# Designing a minibinder for protein yccU

Target, protein yccU from Aeromonadales: MDAPEQQRLKRILTDTRNIALVGASNRPERASYQVMEYLQQQGYRVYPVNPQLAGAVILGETCVSGLEDLDQPVQLVNVFRRGEFAADIALDAIEHEALCLWLQEGVSSQAAADAAAEAELEYVEDRCIKVVHRELLG

Starting binder: STPEERIRALYRQILAHLKKYRKKAASYRQQVRALKKQLREAEASPSNDAALRKELQKKIAVLKKKVNKIRAPWMKKRGELKAQIDEISRNQ

Structure prediction before any mutation:
């Protein structure tokens, strides 16, 4: 990762306060759970999003069905869903005025990249936000 | 035009419709956010005024219905244009 990209990612993480974590899980062995826990330890407010778990409490936060159900704005949408879902999540993020769409490790989508580019939405793919945070801010 | 240029043009159309929806709904969406804040404050207050909370909930529901009416045409247009994007992508 080159220096301009490091500086961009550092700015994104420094300017973020509220994160929507799409594809949240209530199972502690899952990456989405472990990343949510890490982000909370770093002081971020993390809203778990998963329609299959709506109403469940995950790491002290009530899971919602979609971004439309959040009662506060989020700066970053962190995606643990398969890439085929990413473009619709990108459009949701744009509708709800997020500043960054961040696809986790193993998740990529040309369609999401295209949507983000047209909306001037900050876009990150195929990177673990926990790993990047530790490298740049830890 | 290339398939890539056609896809970008379709996203620009989706975003143009989003901008129209946002402009129409802006005052209602701002009012919903303000009422939700008041509701949270009322829920956290020592008095925990049940009548006030019920009135705020009713106002939020009314405004959400107005927002949803404004949003529906945009969601329909988004779905139509996204289907065209998906068709172009399948044919590449």
């Amino acid at each position: 990762m080159d220096a301009p990209e490091q500086q961009r990612l550092k700015r994104i993480l420094t300017d973020t306060r509220n994160i929507a974590l799409v594809g949240a899980s209530n199972r502690p062995e899952r990456a989405s759970y472990q990343v949510m826990e890490y982000l909370q330890q770093q002081g971020y407010r993390v809203y778990p999003v998963n329609p299959q778990l709506a109403g469940a409490v995950i790491l002290g936060e009530t899971c919602v069905s979609g971004l439309e159900d959040l009662d506060q704005p989020v700066q970053l949408v962190n995606v643990f869903r398969r890439g085929e879902f990413a473009a619709d999540i990108a459009l949701d993020a744009i509708e709800h005025e997020a500043l960054c769409l961040w696809l986790q490790e193993g998740v990529s989508s040309q369609a999401a990249a295209d949507a983000a580019a047209e909306a001037e939405l900050e876009y990150v793919e195929d990177r673990c936000i926990k790993v990047v945070h530790r490298e740049l801010l830890g | 035009s290339t398939p890539e240029e056609r896809i970008r043009a379709l996203y620009r159309q989706i975003l143009a419709h989003l901008k129209k929806y946002r402009k129409k709904a802006a005052s209602y969406r701002q009012q919903v956010r303000a009422l939700k804040k008041q509701l949270r404050e009322a829920e956290a207050s020592p008095s925990n005024d049940a009548a006030l909370r019920k009135e705020l909930q009713k106002k939020i529901a009314v405004l959400k219905k107005k927002v949803n009416k404004i949003r529906a045409p945009w969601m329909k247009k988004r779905g139509e244009l996204k289907a065209q994007i998906d068709e172009i992508s399948r044919n590449q």

However plausible they seem, the structures and binding effects described here are computed predictions, not measurements.

## Along the two binder helices

Q: With the starting binder as the template, what do R8V and R40L do together?

A: They are predicted to be harmless but no improvement, so the template, the best design so far, stays. Binder Arg40 gives up a salt bridge to target Asp71, and leucine only grazes target Gln72. Position 8 hardly reaches target Glu118 with either side chain. Neither arginine appears essential here, though new packing by binder Ile14 and Leu15 may offset a loss.

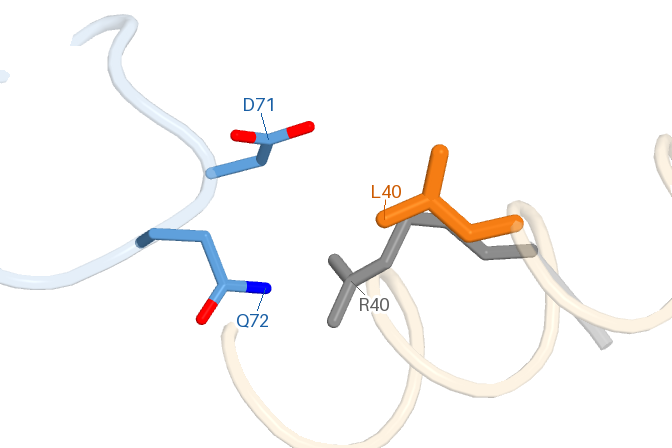
R40L beside target Asp71 and Gln72, with the old side chain gray, the new one orange and target residues blue. These views use one predicted model apiece and draw its polar contacts as dashes; a bond that most other predictions lack is treated as absent in the text.

Q: How does L15F fare?

A: The predicted effect is positive, and this mutant becomes the template. In the binder's first helix, Leu15 rests against target Glu118 and Ala119, whereas Phe15 reaches target Leu91 and Ile94. The larger ring probably covers these hydrophobic side chains better. Its neighbors shift too: binder Arg8 gains packing with target Gln110 and a salt bridge to Asp114, while binder Tyr11 leaves target Asp114 and Ala115 for Ala87.

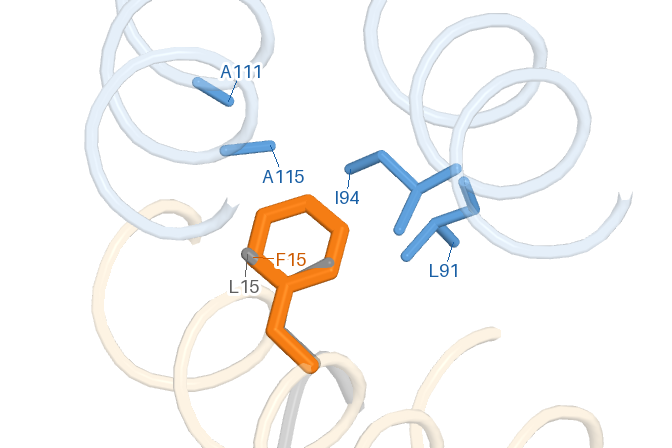
L15F near target Leu91, Ile94, Ala111 and Ala115, with the old binder laid onto the new pose.

Q: What happens when R33K is paired with S89R?

A: The pair is predicted to be helpful, and both edits carry forward. Binder Lys33 keeps arginine's salt bridge to target Glu97, which binder Arg29 now also engages. On the binder's second helix, Ser89 has no lasting contact, but Arg89 lies against target Glu84 and hydrogen-bonds to its backbone. That added reach could explain the gain, although neither edit is tested alone.

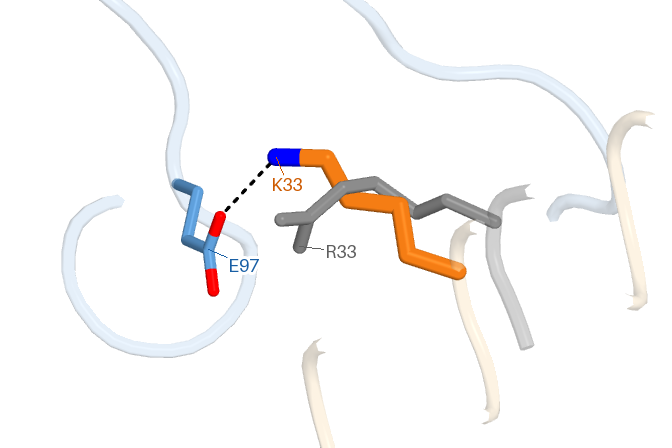
R33K beside target Glu97.

## Around target Glu95 and Asp114

Q: What is the effect of R71K?

A: This edit is predicted to be harmful and is dropped. Binder Arg71 forms salt bridges with target Glu68 and Glu95, while lysine retains only the one to Glu95. The charge is unchanged, so arginine's longer reach and broad guanidinium group are the likely difference.

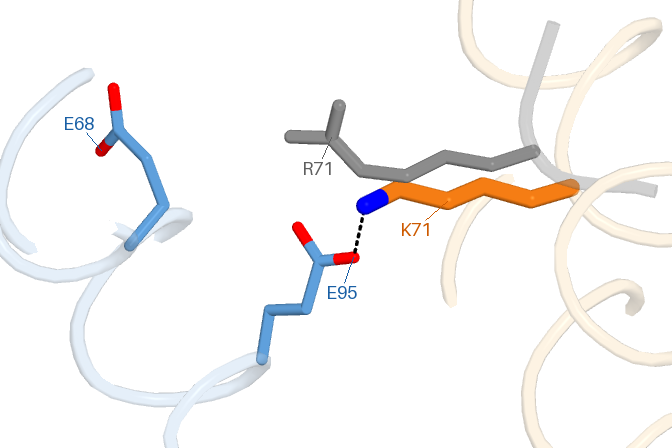
R71K with target Glu68 and Glu95.

Q: How does a mutant carrying Y21L and R89H compare?

A: Its predicted effect is negative, so the template stays. Binder Leu21 still touches target Glu95 but lacks the hydroxyl that lets tyrosine hydrogen-bond to it. Similarly, binder His89 stays against target Glu84 without arginine's bond to the backbone. Either lost hydrogen bond, or both, could be responsible.

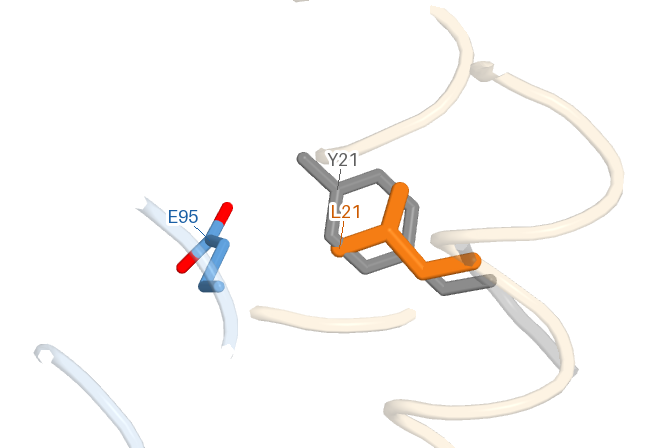
Y21L next to target Glu95.

Q: What about R8Y with W74R?

A: Together they are predicted to be very damaging, and neither is kept. Like arginine, binder Tyr8 lies against target Gln110 and Ala111, but the salt bridge to Asp114 becomes a hydrogen bond. Binder position 74 trades tryptophan's packing against target Glu95 for a salt bridge. The lost charge at position 8 is a reasonable suspect, though removing the large ring may also matter.

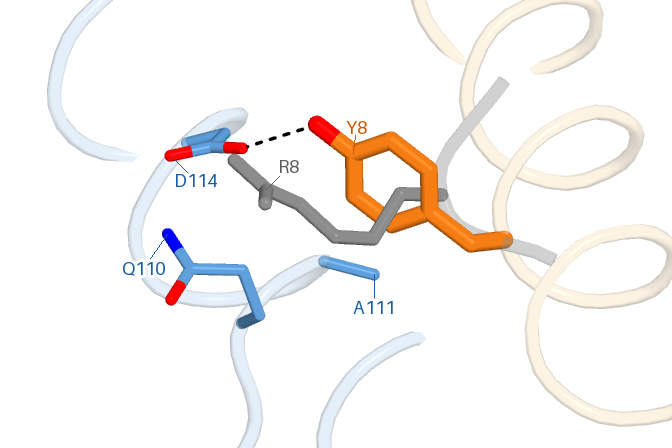
R8Y among target Gln110, Ala111 and Asp114.

Q: What does R22W do?

A: It is predicted to be tolerated, without a gain that would change the template. Binder Arg22 only brushes target Ile94, while tryptophan settles against target Glu95 and Glu97. Meanwhile, binder Leu18 and Arg29 lose contacts with target Glu95, so the bulky ring may displace about as much as it adds.

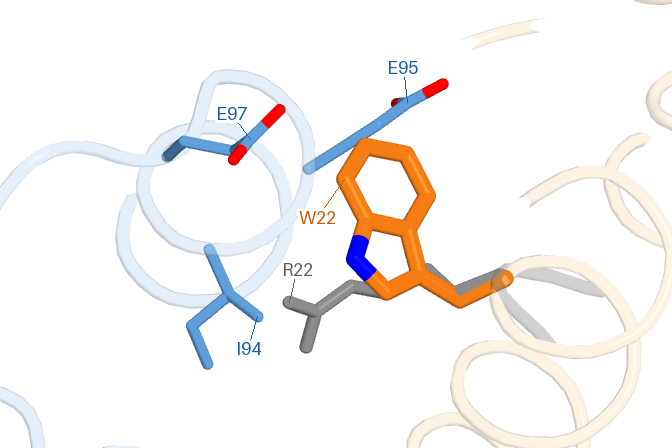
R22W near target Ile94, Glu95 and Glu97.

Q: How do R8N and R89A fare together?

A: The predicted effect is strongly negative, and the mutant is set aside. Binder Asn8 scarcely reaches target Gln110 and Ala111, and the salt bridge to Asp114 disappears. Binder Ala89 loses hold of target Glu84. Short, neutral side chains seem unable to replace these arginines, but the cost cannot be divided between the edits.

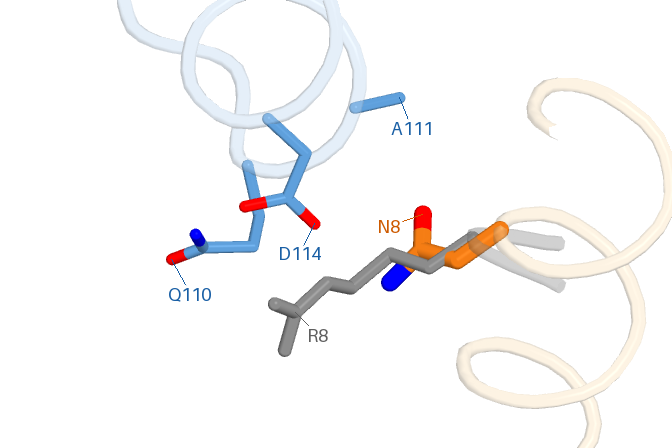
R8N with target Gln110, Ala111 and Asp114.

## The middle of the binder's second helix

Q: What follows from the charge swaps K77E and E80K?

A: They are predicted to be harmless, and the template is unchanged. Neither binder position has a stable contact with the target before or after. The swaps also preserve net charge, which may help explain why they matter so little.

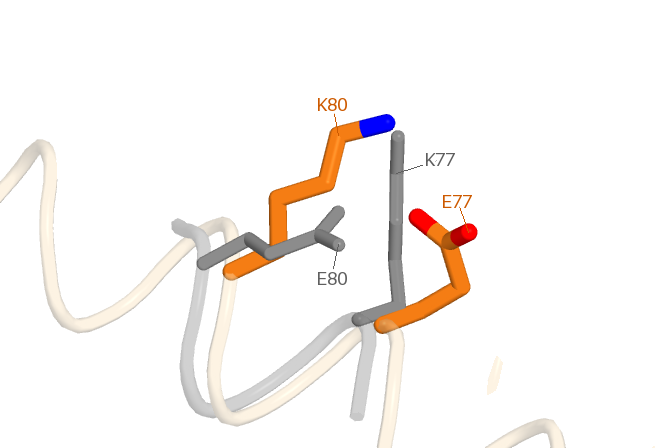
K77E and E80K, with no target residue close enough to draw.

Q: And what follows from R78P with K82E?

A: This mutant is predicted to be severely harmful and is discarded. In the template, binder Arg78 forms salt bridges with target Asp88 and Asp92, bonds to the Asp88 backbone and leans on Leu91. Binder Lys82 also pairs with target Asp88. The mutant cannot be placed reliably on the target, so its contacts are unknown. Proline may disrupt the helix, and glutamate may repel the acidic patch.

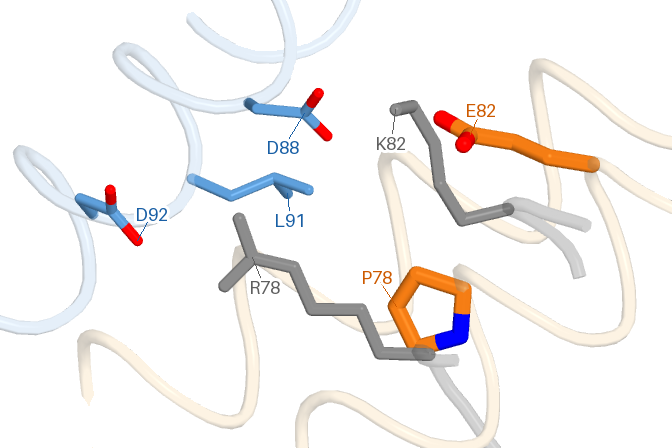
R78P and K82E near target Asp88, Leu91 and Asp92, with the mutant laid onto the template's pose.

## The contact face of the binder's first helix

Q: What does R8K do alone?

A: A large negative effect is predicted, so arginine stays. Binder Lys8 merely grazes target Asp114, losing the salt bridge and the packing against Gln110 and Ala111. Binder Phe15 also slips off target Ile94 and Ala119. Positive charge alone is apparently not enough. Valine was tolerated here alongside R40L, but that was before L15F, which suggests that Arg8 matters once it engages target Asp114.

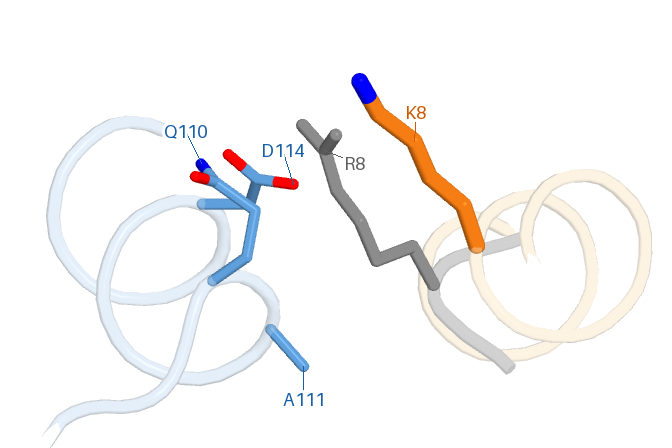
R8K beside target Gln110, Ala111 and Asp114.

Q: How does K19I compare with the template?

A: The predicted effect is neutral, and the edit is not adopted. Binder Lys19 forms a salt bridge with target Glu118, whereas isoleucine finds no lasting partner. That bridge seems dispensable, or perhaps a new hydrogen bond from binder Arg22 to the backbone of target Ile94 compensates.

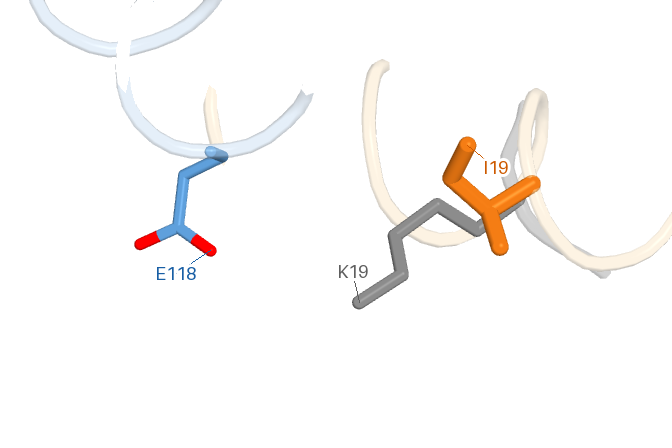
K19I near target Glu118.

Q: What happens with R22M?

A: The edit is predicted to be advantageous, making this mutant the template. Where binder Arg22 makes only glancing contact with target Ile94, methionine nestles against both Ile94 and Glu95. Its flexible, nonpolar chain probably suits this edge of the hydrophobic patch, and unlike tryptophan it costs no neighboring contacts.

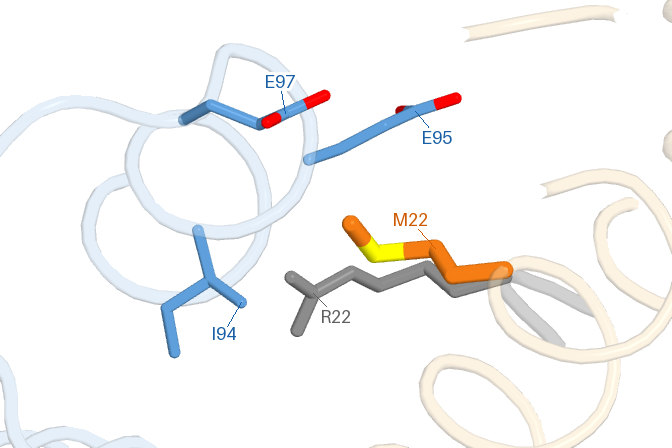
R22M with target Ile94, Glu95 and Glu97.

Q: What does M22N do at the same position?

A: It is predicted to be damaging, so methionine remains. Binder Asn22 hydrogen-bonds to the backbone of target Ile94 but gives up methionine's packing. Binder Tyr21 also loses its hydrogen bond to target Glu95, and binder Arg78 its salt bridge to target Asp88. A short polar side chain appears to be a poor exchange for nonpolar contact here.

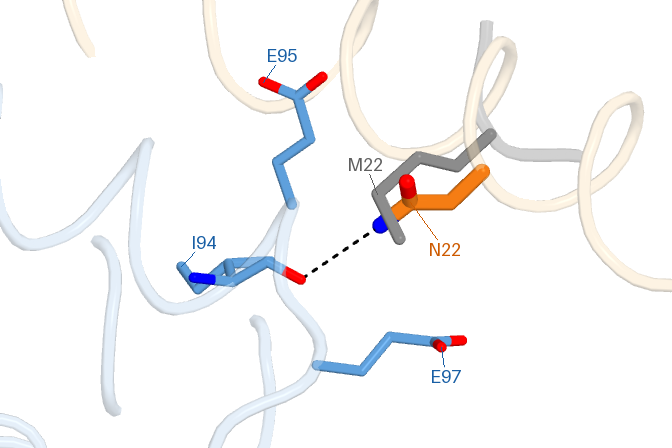
M22N with target Ile94, Glu95 and Glu97.

## The target loops at Asp71 and Glu97

Q: How does K36R fare?

A: It is predicted to be harmless, with no clear benefit, and the template keeps lysine. Either side chain at binder position 36 forms a salt bridge with target Asp71. Arginine adds packing against that residue, which seems to count for little.

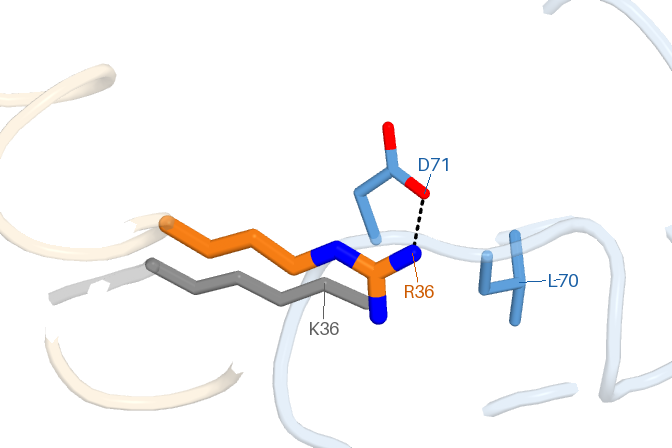
K36R beside target Leu70 and Asp71.

Q: What is the effect of K33Q?

A: Glutamine is predicted to be tolerated, and the template again stays. Binder Gln33 loses lysine's salt bridge to target Glu97, while binder Arg12 gains one to target Asp114. This hints that S89R contributed more than R33K to their joint gain, although the new bridge could be masking a loss.

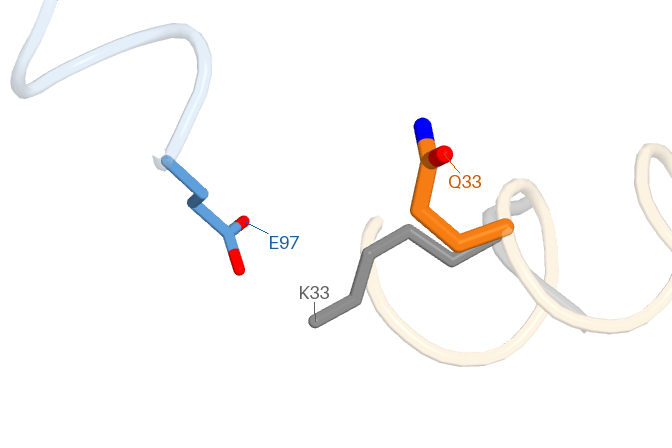
K33Q next to target Glu97.

## The whole interface

The best design carries L15F, R22M, R33K and S89R. It is predicted to bind far better than the starting binder, and its interface is modelled with confidence.

Its sequence: STPEERIRALYRQIFAHLKKYMKKAASYRQQVKALKKQLREAEASPSNDAALRKELQKKIAVLKKKVNKIRAPWMKKRGELKAQIDEIRRNQ

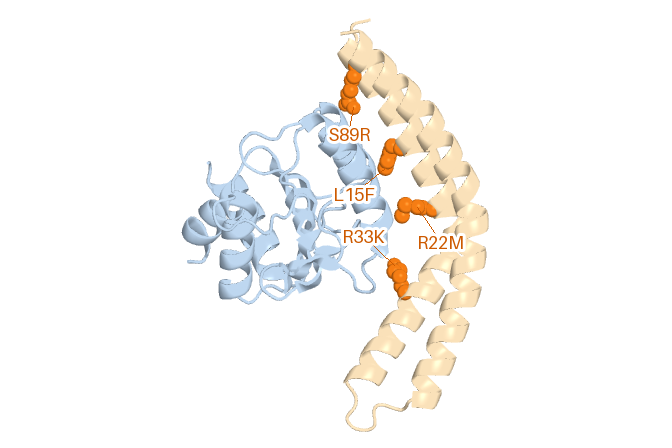
The final complex, with the target pale blue, the binder pale orange and side chains that differ from the start as orange spheres.

The predictions favor a binder that covers target Leu91 and Ile94 with nonpolar side chains. Phenylalanine at binder position 15 and methionine at 22 each help as single edits, and binder Tyr11, Ile14 and Leu18 complete that surface.

Around this patch, the target's acidic residues call for positive charges and hydrogen-bond donors. Arginine is favored over lysine at binder position 8, facing target Asp114, and at 71, facing target Glu95. Paired edits support, less directly, keeping binder Arg78 and Lys82 against target Asp88, binder Tyr21 against target Glu95, and binder Arg89 against target Glu84. Binder positions 19, 33, 36, 77 and 80 look more forgiving.

The predictions argue against shortening the engaged arginines at binder positions 8 and 71, placing a small polar residue at 22, or combining a proline in the second helix with a negative charge facing target Asp88.